A tryptophan on a surface loop is the landmark of this site on the target, a gamma-glutamylcyclotransferase AIG2-like domain-containing protein. Nearby lie two isoleucines, also in loops, and a helical stretch bearing a leucine and a second tryptophan. A 74-residue minibinder meets this surface with its first and fourth helices. All structures and changes in binding described here come from computation, not from measurement.

Target sequence: MPIYAAYGSNMSPDQMTERAPHSPMSGTGWLRGWRLTFAGADIGWEGSLATVTEDRDDPEAKVFVVLYDVPDEDEATLDRWEGSELGIHRKIRARVDTTDGPVLAWLYVMDAYEGGLPSARYLGVMADAAESAGAPAEYVQDIRLREARNVGPGPGPVDS

Starting binder sequence: SRTRFEILSALIKRLPELFEAKGGNVTYEELKAAVEDFFKNNVTDDEYEKVKDFLSEKYIKELLEWLKMQFEHR

Folding the sequences together gives this model.
């Protein structure tokens, strides 16, 4: 069964169930030698979108992932949500470290220079999803505290 | 000259305003016109060969569906 590794909003069980209803969570793990970052320079309404980039020179670099067993029909649906046919994301395969040993999983990445800022709302969704999936509190807090763009529907527009 | 992704990013950056102005009710023909205008004003001859499929009916329909999904979740 192909294993999909989610590091963004698809860590949320509600979002994943909506997009890929036949794809049960099979665990969690770490994408080591990679770091979570943002790219896409204001593509769409959320600011920059989450992606990962290799950082082989930092032994502490890692990205928390939720793993899903994804059948072909659900993979096609995920590809549409991620804009793969448009060229928004591409798929790669990488090793994910789990408590039961390493697994090979596929994940979406952007073919873009790192840069730009995500919305505060998007960061909150990611942090909540990571927390609910059991990511360490320090990892969750790091997501919540990342610099965000000052526009969009998140907590940024505070008129009160 | 820009990469294919850089051209795609430049195209998409122009499109939220269109969707906001129409409350997300953008037709295929309206999006097609916006993509054609982008090509006329922002794509060089060198770049055209990298991205001419963006003008195809298949690509524009896929782009329209993707943008509608992004607009609904904005």
């Amino acid at each position: 069964m192909p294993i999909y590794a989610a590091y963004g909003s698809n860590m949320s069980p509600d979002q994943m169930t909506e997009r890929a209803p036949h794809s049960p969570m099979s665990g969690t793990g770490w994408l080591r030698g990679w770091r979570l970052t943002f790219a896409g320079a204001d593509i769409g309404w959320e600011g920059s979108l989450a992606t990962v980039t290799e950082d082989r020179d930092d032994p502490e670099a890692k990205v928390f992932v939720v793993l899903y067993d994804v059948p072909d029909e659900d993979e096609a649906t995920l590809d549409r949500w991620e804009g793969s046919e448009l060229g928004i994301h591409r798929k790669i395969r990488a090793r994910v470290d789990t408590t039961d040993g390493p697994v090979l999983a596929w994940l979406y990445v952007m073919d873009a220079y790192e840069g730009g800022l995500p919305s505060a709302r998007y960061l909150g969704v990611m942090a909540d999803a990571a927390e609910s999936a059991g990511a360490p509190a320090e990892y969750v807090q790091d997501i919540r505290l990342r610099e965000a763009r000052n526009v969009g529907p998140g907590p940024g527009p505070v008129d009160s | 000259s820009r990469t294919r992704f850089e051209i795609l990013s430049a195209l998409i950056k122009r499109l939220p305003e269109l969707f906001e102005a129409k409350g997300g009710n953008v037709t295929y023909e309206e999006l097609k016109a916006a993509v054609e205008d982008f090509f006329k004003n922002n794509v060089t001859d060198d770049e055209y060969e990298k991205v001419k499929d963006f003008l195809s009916e298949k690509y524009i329909k896929e782009l329209l569906e993707w943008l509608k999904m992004q607009f609904e979740h904005r």

Each variant is made from the reference, the best design so far, and compared with it. Mutations are always in the binder, and three-letter names denote target residues unless marked otherwise.

## Position 62

Consider glutamate 62 to phenylalanine, in helix 4, where the glutamate rests against Leu86. Does it raise, lower, or preserve predicted binding? It lowers it sharply. The ring reaches Arg80 and Glu85 as well as Leu86, but may be too bulky or rigid for this partly charged spot.

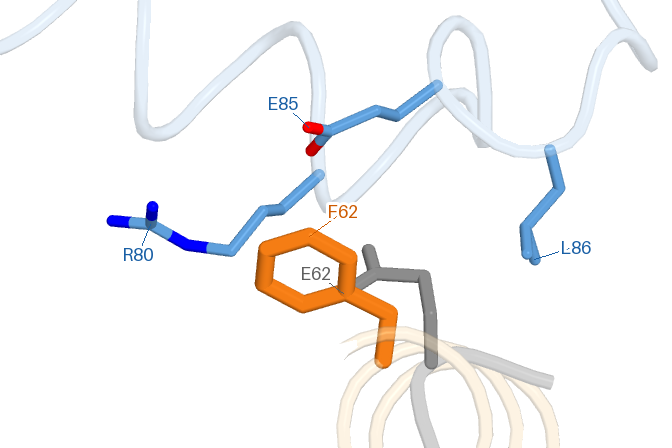
Glutamate 62 to phenylalanine beside Arg80, Glu85 and Leu86, with the old side chain gray, the new one orange and target residues blue. Here and below, any dashes link polar atoms that lie close in one sampled model; a bond that most other predictions lack is treated as absent in the text.

## Positions 8 and 71

Leucine 8, in helix 1, packs against Gly87 and Ile88, while phenylalanine 71, in helix 4, touches Trp45. If the binder carried leucine 8 to asparagine and phenylalanine 71 to tryptophan, would its predicted binding get stronger? No, it would weaken greatly. The tryptophan still meets Trp45, and the asparagine trades its packing for a hydrogen bond to the Leu86 backbone. Losing nonpolar contact is a plausible cause, though either mutation could be responsible.

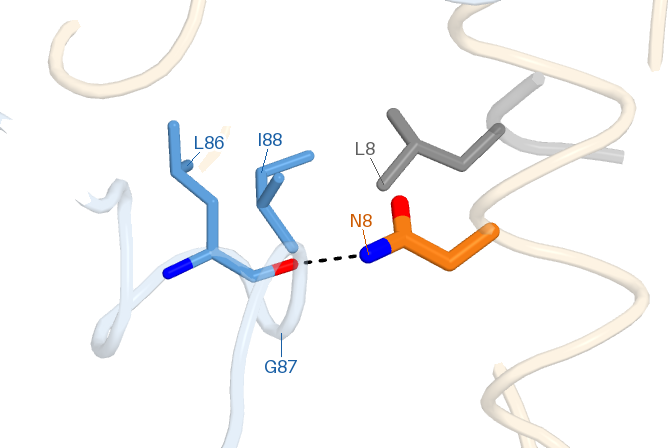
Leucine 8 to asparagine, with Leu86, Gly87 and Ile88.

## Position 68

Lysine 68, in helix 4, makes no lasting contact with the target. Is predicted binding worse or better with lysine 68 to histidine? Better, and this variant becomes the reference. The histidine makes no lasting contact either, so the interface offers no direct explanation.

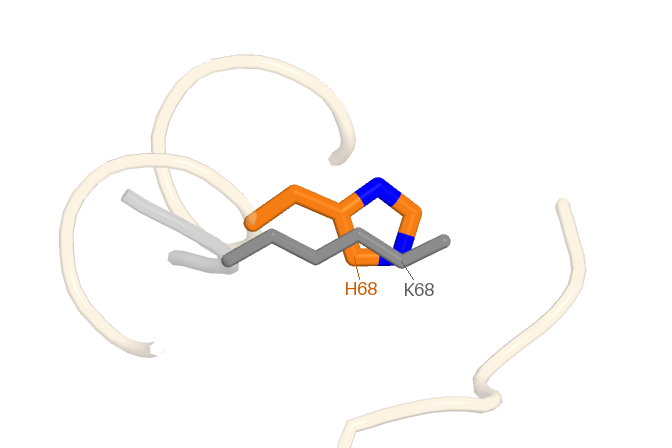
Lysine 68 to histidine, with no target residue near enough to draw.

## Position 66

Tryptophan 66, in helix 4, lies against Ile43, Leu86 and Ile88 and hydrogen-bonds to the Trp81 backbone. Assuming the tryptophan 66 to serine variant were built, would it beat the reference at binding? Probably not; it is predicted to fall far short. Its position on the target can no longer be modelled reliably. Serine is presumably too small to replace a ring that ties several parts of the site together.

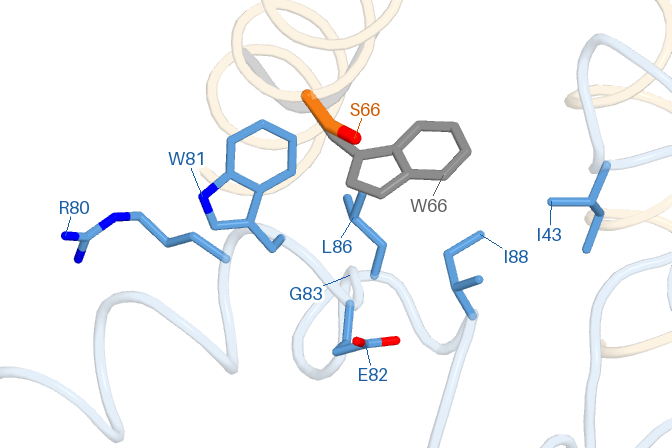
Tryptophan 66 to serine, laid onto the reference's pose, with Ile43, Arg80, Trp81, Glu82, Gly83, Leu86 and Ile88.

## Position 59

Tyrosine 59, in helix 4, packs against Leu86 and hydrogen-bonds to its backbone. Is tyrosine 59 to isoleucine a gain, a loss, or neutral for predicted binding? A large loss. Isoleucine only grazes Glu85 and Leu86, and the binder's Leu8 loses contact with Gly87. The shorter side chain has neither tyrosine's reach nor its hydroxyl, which likely accounts for the drop.

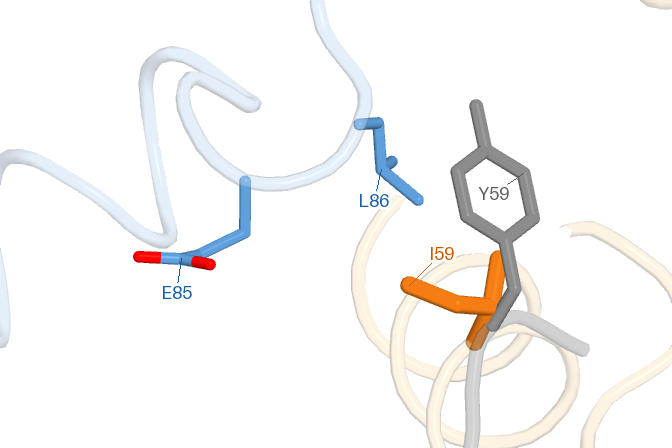
Isoleucine replacing tyrosine 59, near Glu85 and Leu86.

## Position 12

Consider isoleucine 12 to tryptophan, at a helix 1 position that touches Ile43. Does predicted binding rise, fall, or hold? It falls steeply. The tryptophan reaches both Ile43 and Ile88, but the binder's Leu8 loses Ile88 and its Glu62 loses Leu86. The large ring seems to crowd its neighbors out of place.

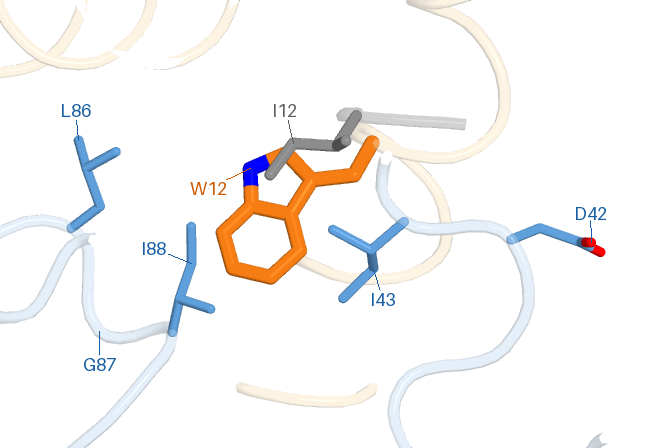
Isoleucine 12 to tryptophan, with Asp42, Ile43, Leu86, Gly87 and Ile88.

## Positions 16 and 62

Proline 16, in helix 1, rests on Trp45, and glutamate 62 on Leu86. With proline 16 to lysine and glutamate 62 to leucine, would predicted binding get stronger? Yes, it would, and both mutations enter the reference.

The lysine keeps the Trp45 contact and adds hydrogen bonds to the backbone of Asp42 and Gly44. The leucine packs against Glu85 and Leu86, and the binder's Ile12 now reaches Ile88. Lysine's amino group suits backbone carbonyls, while leucine may offer nonpolar contact without the bulk of the phenylalanine tried earlier. Their separate contributions are unknown.

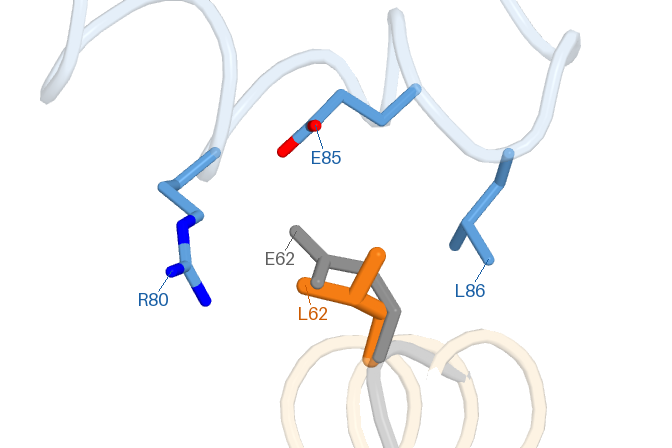
Glutamate 62 to leucine, beside Arg80, Glu85 and Leu86.

## Positions 16 and 74

Lysine 16 now bonds to Asp42 and Gly44 and touches Trp45, as does arginine 74 at the binder's tip. Is predicted binding worse or better with lysine 16 to tyrosine and arginine 74 to glutamate? Worse. The tyrosine packs against Ile43 and Trp45 and bonds to the Ile43 backbone, but lysine's bonds are gone. The glutamate finds no stable partner, and the binder's Gln70 loses Trp45. Both mutations remove positive charge near an acidic loop, which may contribute.

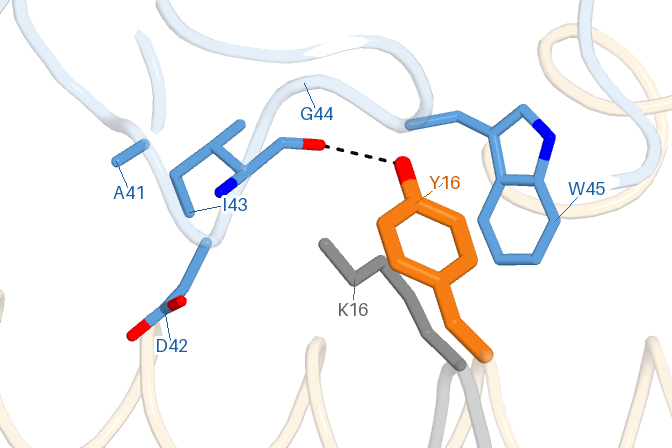
Lysine 16 to tyrosine, along the target loop from Ala41 to Trp45.

## Positions 3 and 73

Threonine 3, in a loop, has no regular target partner, whereas histidine 73, in helix 4, touches Trp81. Would a variant with threonine 3 to serine and histidine 73 to asparagine outbind the reference? Probably not; they are predicted to be about even. The serine stays clear of the target and the asparagine keeps Trp81, suggesting that a ring is optional here. The binder's Glu65 loses its salt bridge to Arg80, with no evident net cost.

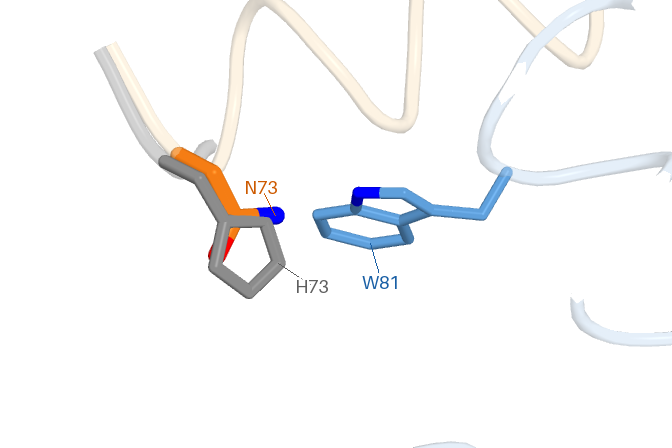
Histidine 73 to asparagine, next to Trp81.

## Positions 69 and 74

Methionine 69, in helix 4, lies against Arg80 and Trp81, and arginine 74 against Trp45. Do methionine 69 to isoleucine and arginine 74 to lysine amount to a predicted gain, a loss, or a neutral change? A neutral one. The isoleucine gives up Arg80, but both tryptophan contacts survive, perhaps because each replacement keeps the original's general chemistry.

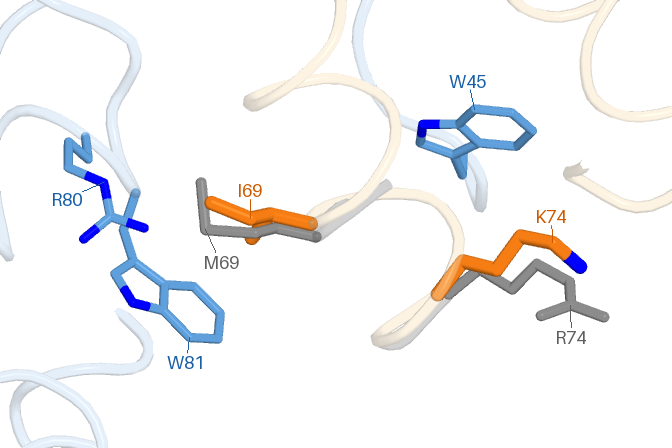
Methionine 69 to isoleucine and arginine 74 to lysine, with Trp45, Arg80 and Trp81.

## Positions 50 and 71

Consider lysine 50 to methionine, in helix 3 and out of steady contact with the target, together with phenylalanine 71 to tyrosine, beside Trp45. Do they raise, lower, or preserve predicted binding? They preserve it. The methionine gains no partner, and the tyrosine packs against Trp45 as phenylalanine does.

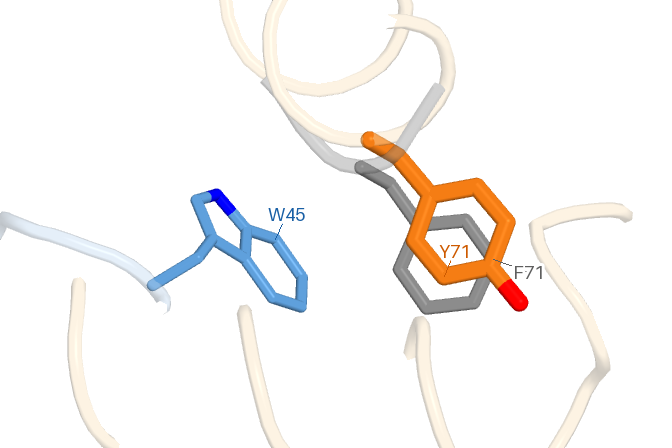
Phenylalanine 71 to tyrosine, against Trp45.

## Position 71

If the binder carried only phenylalanine 71 to tyrosine, at that same Trp45 contact, would predicted binding strengthen? No, it would stay about the same. The ring still meets Trp45, and the added hydroxyl appears to matter little.

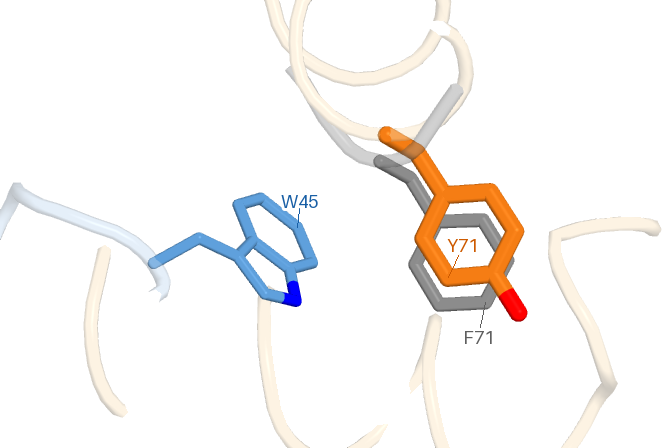
Phenylalanine 71 to tyrosine as a single mutation, with Trp45.

## Position 13

Lysine 13, in helix 1, leans on Asp42. Is predicted binding worse or better with lysine 13 to histidine? Neither; it is essentially unchanged. Histidine keeps the contact, so a full positive charge seems unnecessary here.

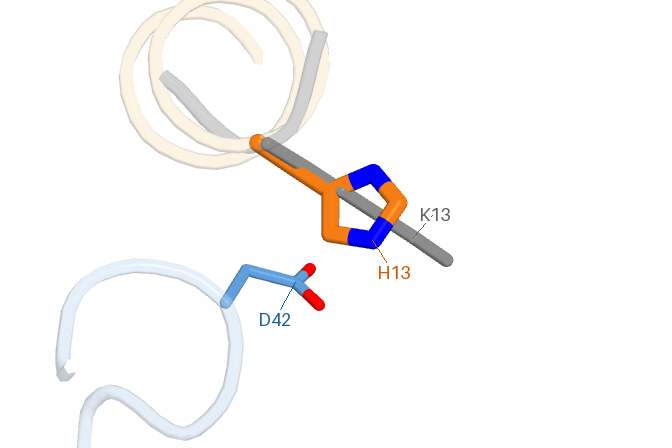
Lysine 13 to histidine, beside Asp42.

## Position 9

Serine 9, in helix 1, just brushes Asp42 and Ile43. Would the serine 9 to phenylalanine variant beat the reference at binding? Probably not; it is expected to fall short. The ring reaches Gly40, Ile43, Ile88, Met110 and Ala112, yet the binder's Phe5 loses Ile43. The added bulk may disrupt existing packing more than it adds.

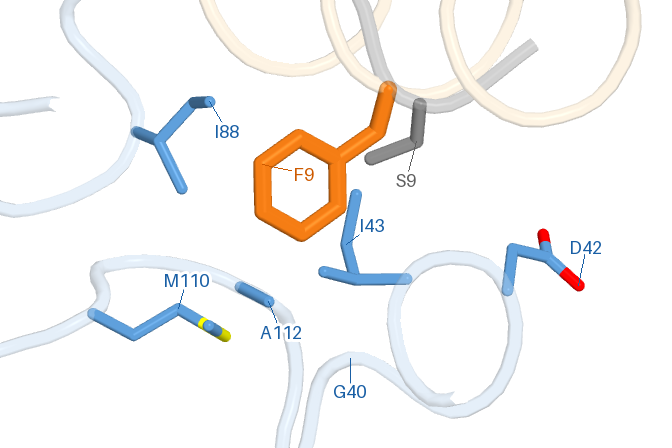
Serine 9 to phenylalanine, among Gly40, Asp42, Ile43, Ile88, Met110 and Ala112.

## Position 65

Glutamate 65, in helix 4, forms a salt bridge with Arg80. Does glutamate 65 to arginine count as a gain, a loss, or neutral for predicted binding? Neutral. The arginine only skims Arg80, and the binder's Leu62 loses Leu86. Since even reversing the charge is tolerated, the salt bridge probably contributes little.

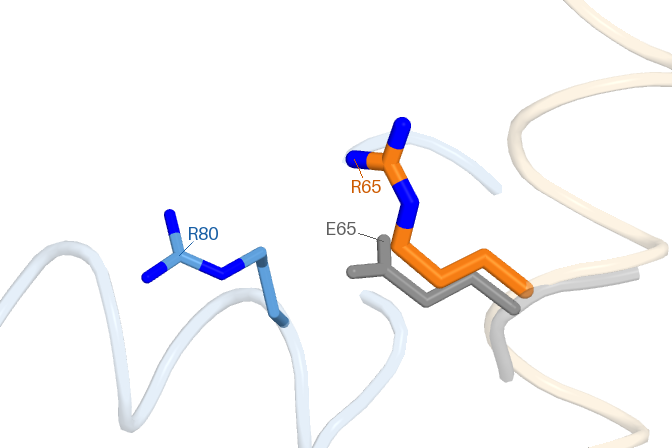
Glutamate 65 to arginine, near Arg80.

## Position 12 again

Consider isoleucine 12 to leucine, where the isoleucine now packs against Ile43 and Ile88. Does predicted binding rise, fall, or hold? It falls. Leucine makes only glancing contact with Asp42, Ile43 and Ile88. The two side chains are the same size, so the position of the branch likely matters.

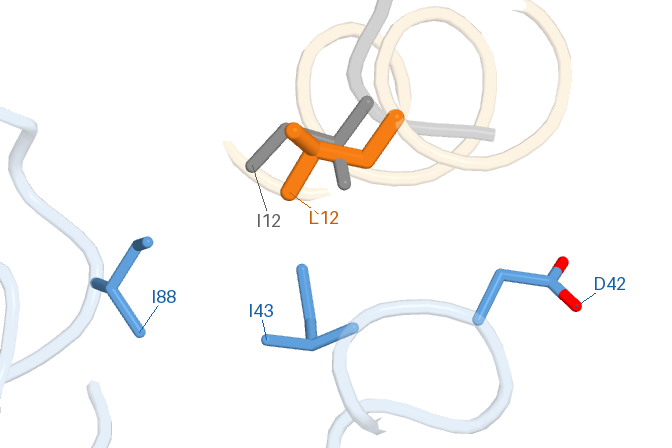
Isoleucine 12 to leucine, with Asp42, Ile43 and Ile88.

## Positions 5 and 63

Phenylalanine 5, in helix 1, spans Ile43, Ile88, Asp111 and Ala112, and leucine 63, in helix 4, touches Leu86. With phenylalanine 5 to leucine and leucine 63 to tryptophan, would predicted binding get stronger? No, it would weaken substantially. The new leucine keeps only Asp111 and Ala112, while the tryptophan still touches Leu86. Lost packing on the two isoleucines, crowding at position 63, or both could be the cause.

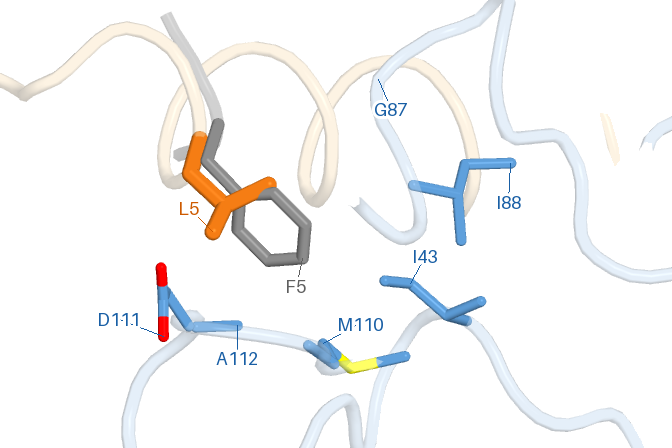
Phenylalanine 5 to leucine, with Ile43, Gly87, Ile88, Met110, Asp111 and Ala112.

## Position 8

Leucine 8 sits against Gly87 and Ile88. Is predicted binding worse or better with leucine 8 to phenylalanine? Worse. The ring packs against Ile43 and Ile88 but leaves Gly87, and the binder's Ile12 loses Ile88. Together with the earlier asparagine variant, this suggests that leucine's particular fit matters.

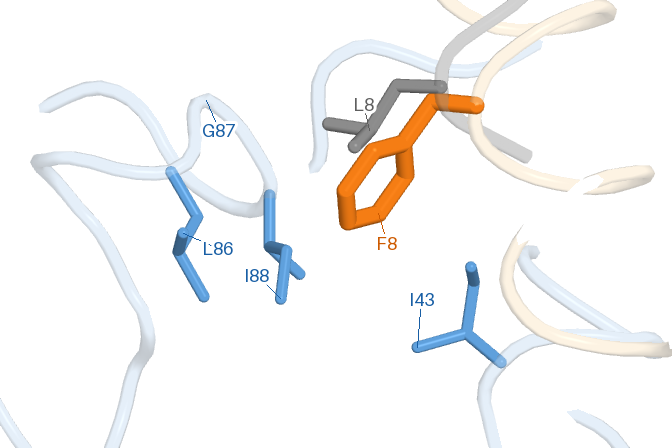
Leucine 8 to phenylalanine, with Ile43, Leu86, Gly87 and Ile88.

## What the predictions favor

The best design carries lysine 68 to histidine, proline 16 to lysine and glutamate 62 to leucine. Its interface is modelled with confidence, and its predicted binding is far better than the starting binder's.

Final binder sequence: SRTRFEILSALIKRLKELFEAKGGNVTYEELKAAVEDFFKNNVTDDEYEKVKDFLSEKYIKLLLEWLHMQFEHR

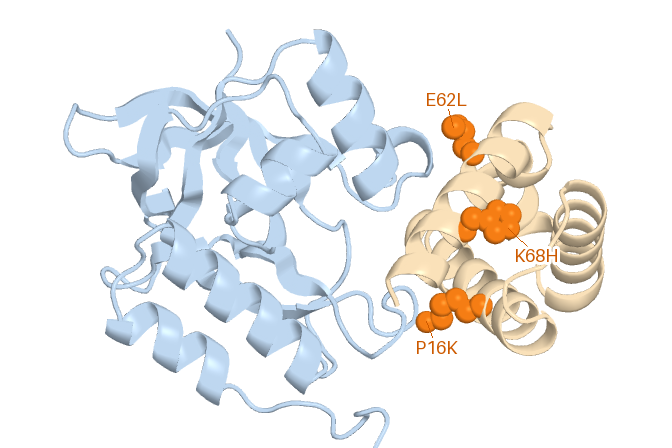
The final complex, with the target pale blue, the binder pale orange and the side chains that differ from the start as orange spheres.

The predictions favor closely fitted packing around the target's Ile43, Leu86 and Ile88. The binder's Trp66 supplies a large ring and its Tyr59 a long reach, each with a hydrogen bond to the target's backbone. In helix 1, they favor leucine at 8, the branched shape of isoleucine at 12 and a small residue at 9. Phenylalanine 5 and leucine 63 look worth keeping, though they are changed only together.

The favored pair at 16 and 62 is a lysine that bonds to the loop leading to Trp45 and a leucine beside Leu86. Histidine is preferred at 68, for reasons the contacts leave open. Binder positions 13, 65, 69, 71, 73 and 74 tolerate some substitutions, with phenylalanine and tyrosine serving equally at 71.

Avoid stripping away the side chains at 59 and 66, or adding large rings at 8, 9, 12 or 62. At this site, touching more target residues does not by itself improve predicted binding.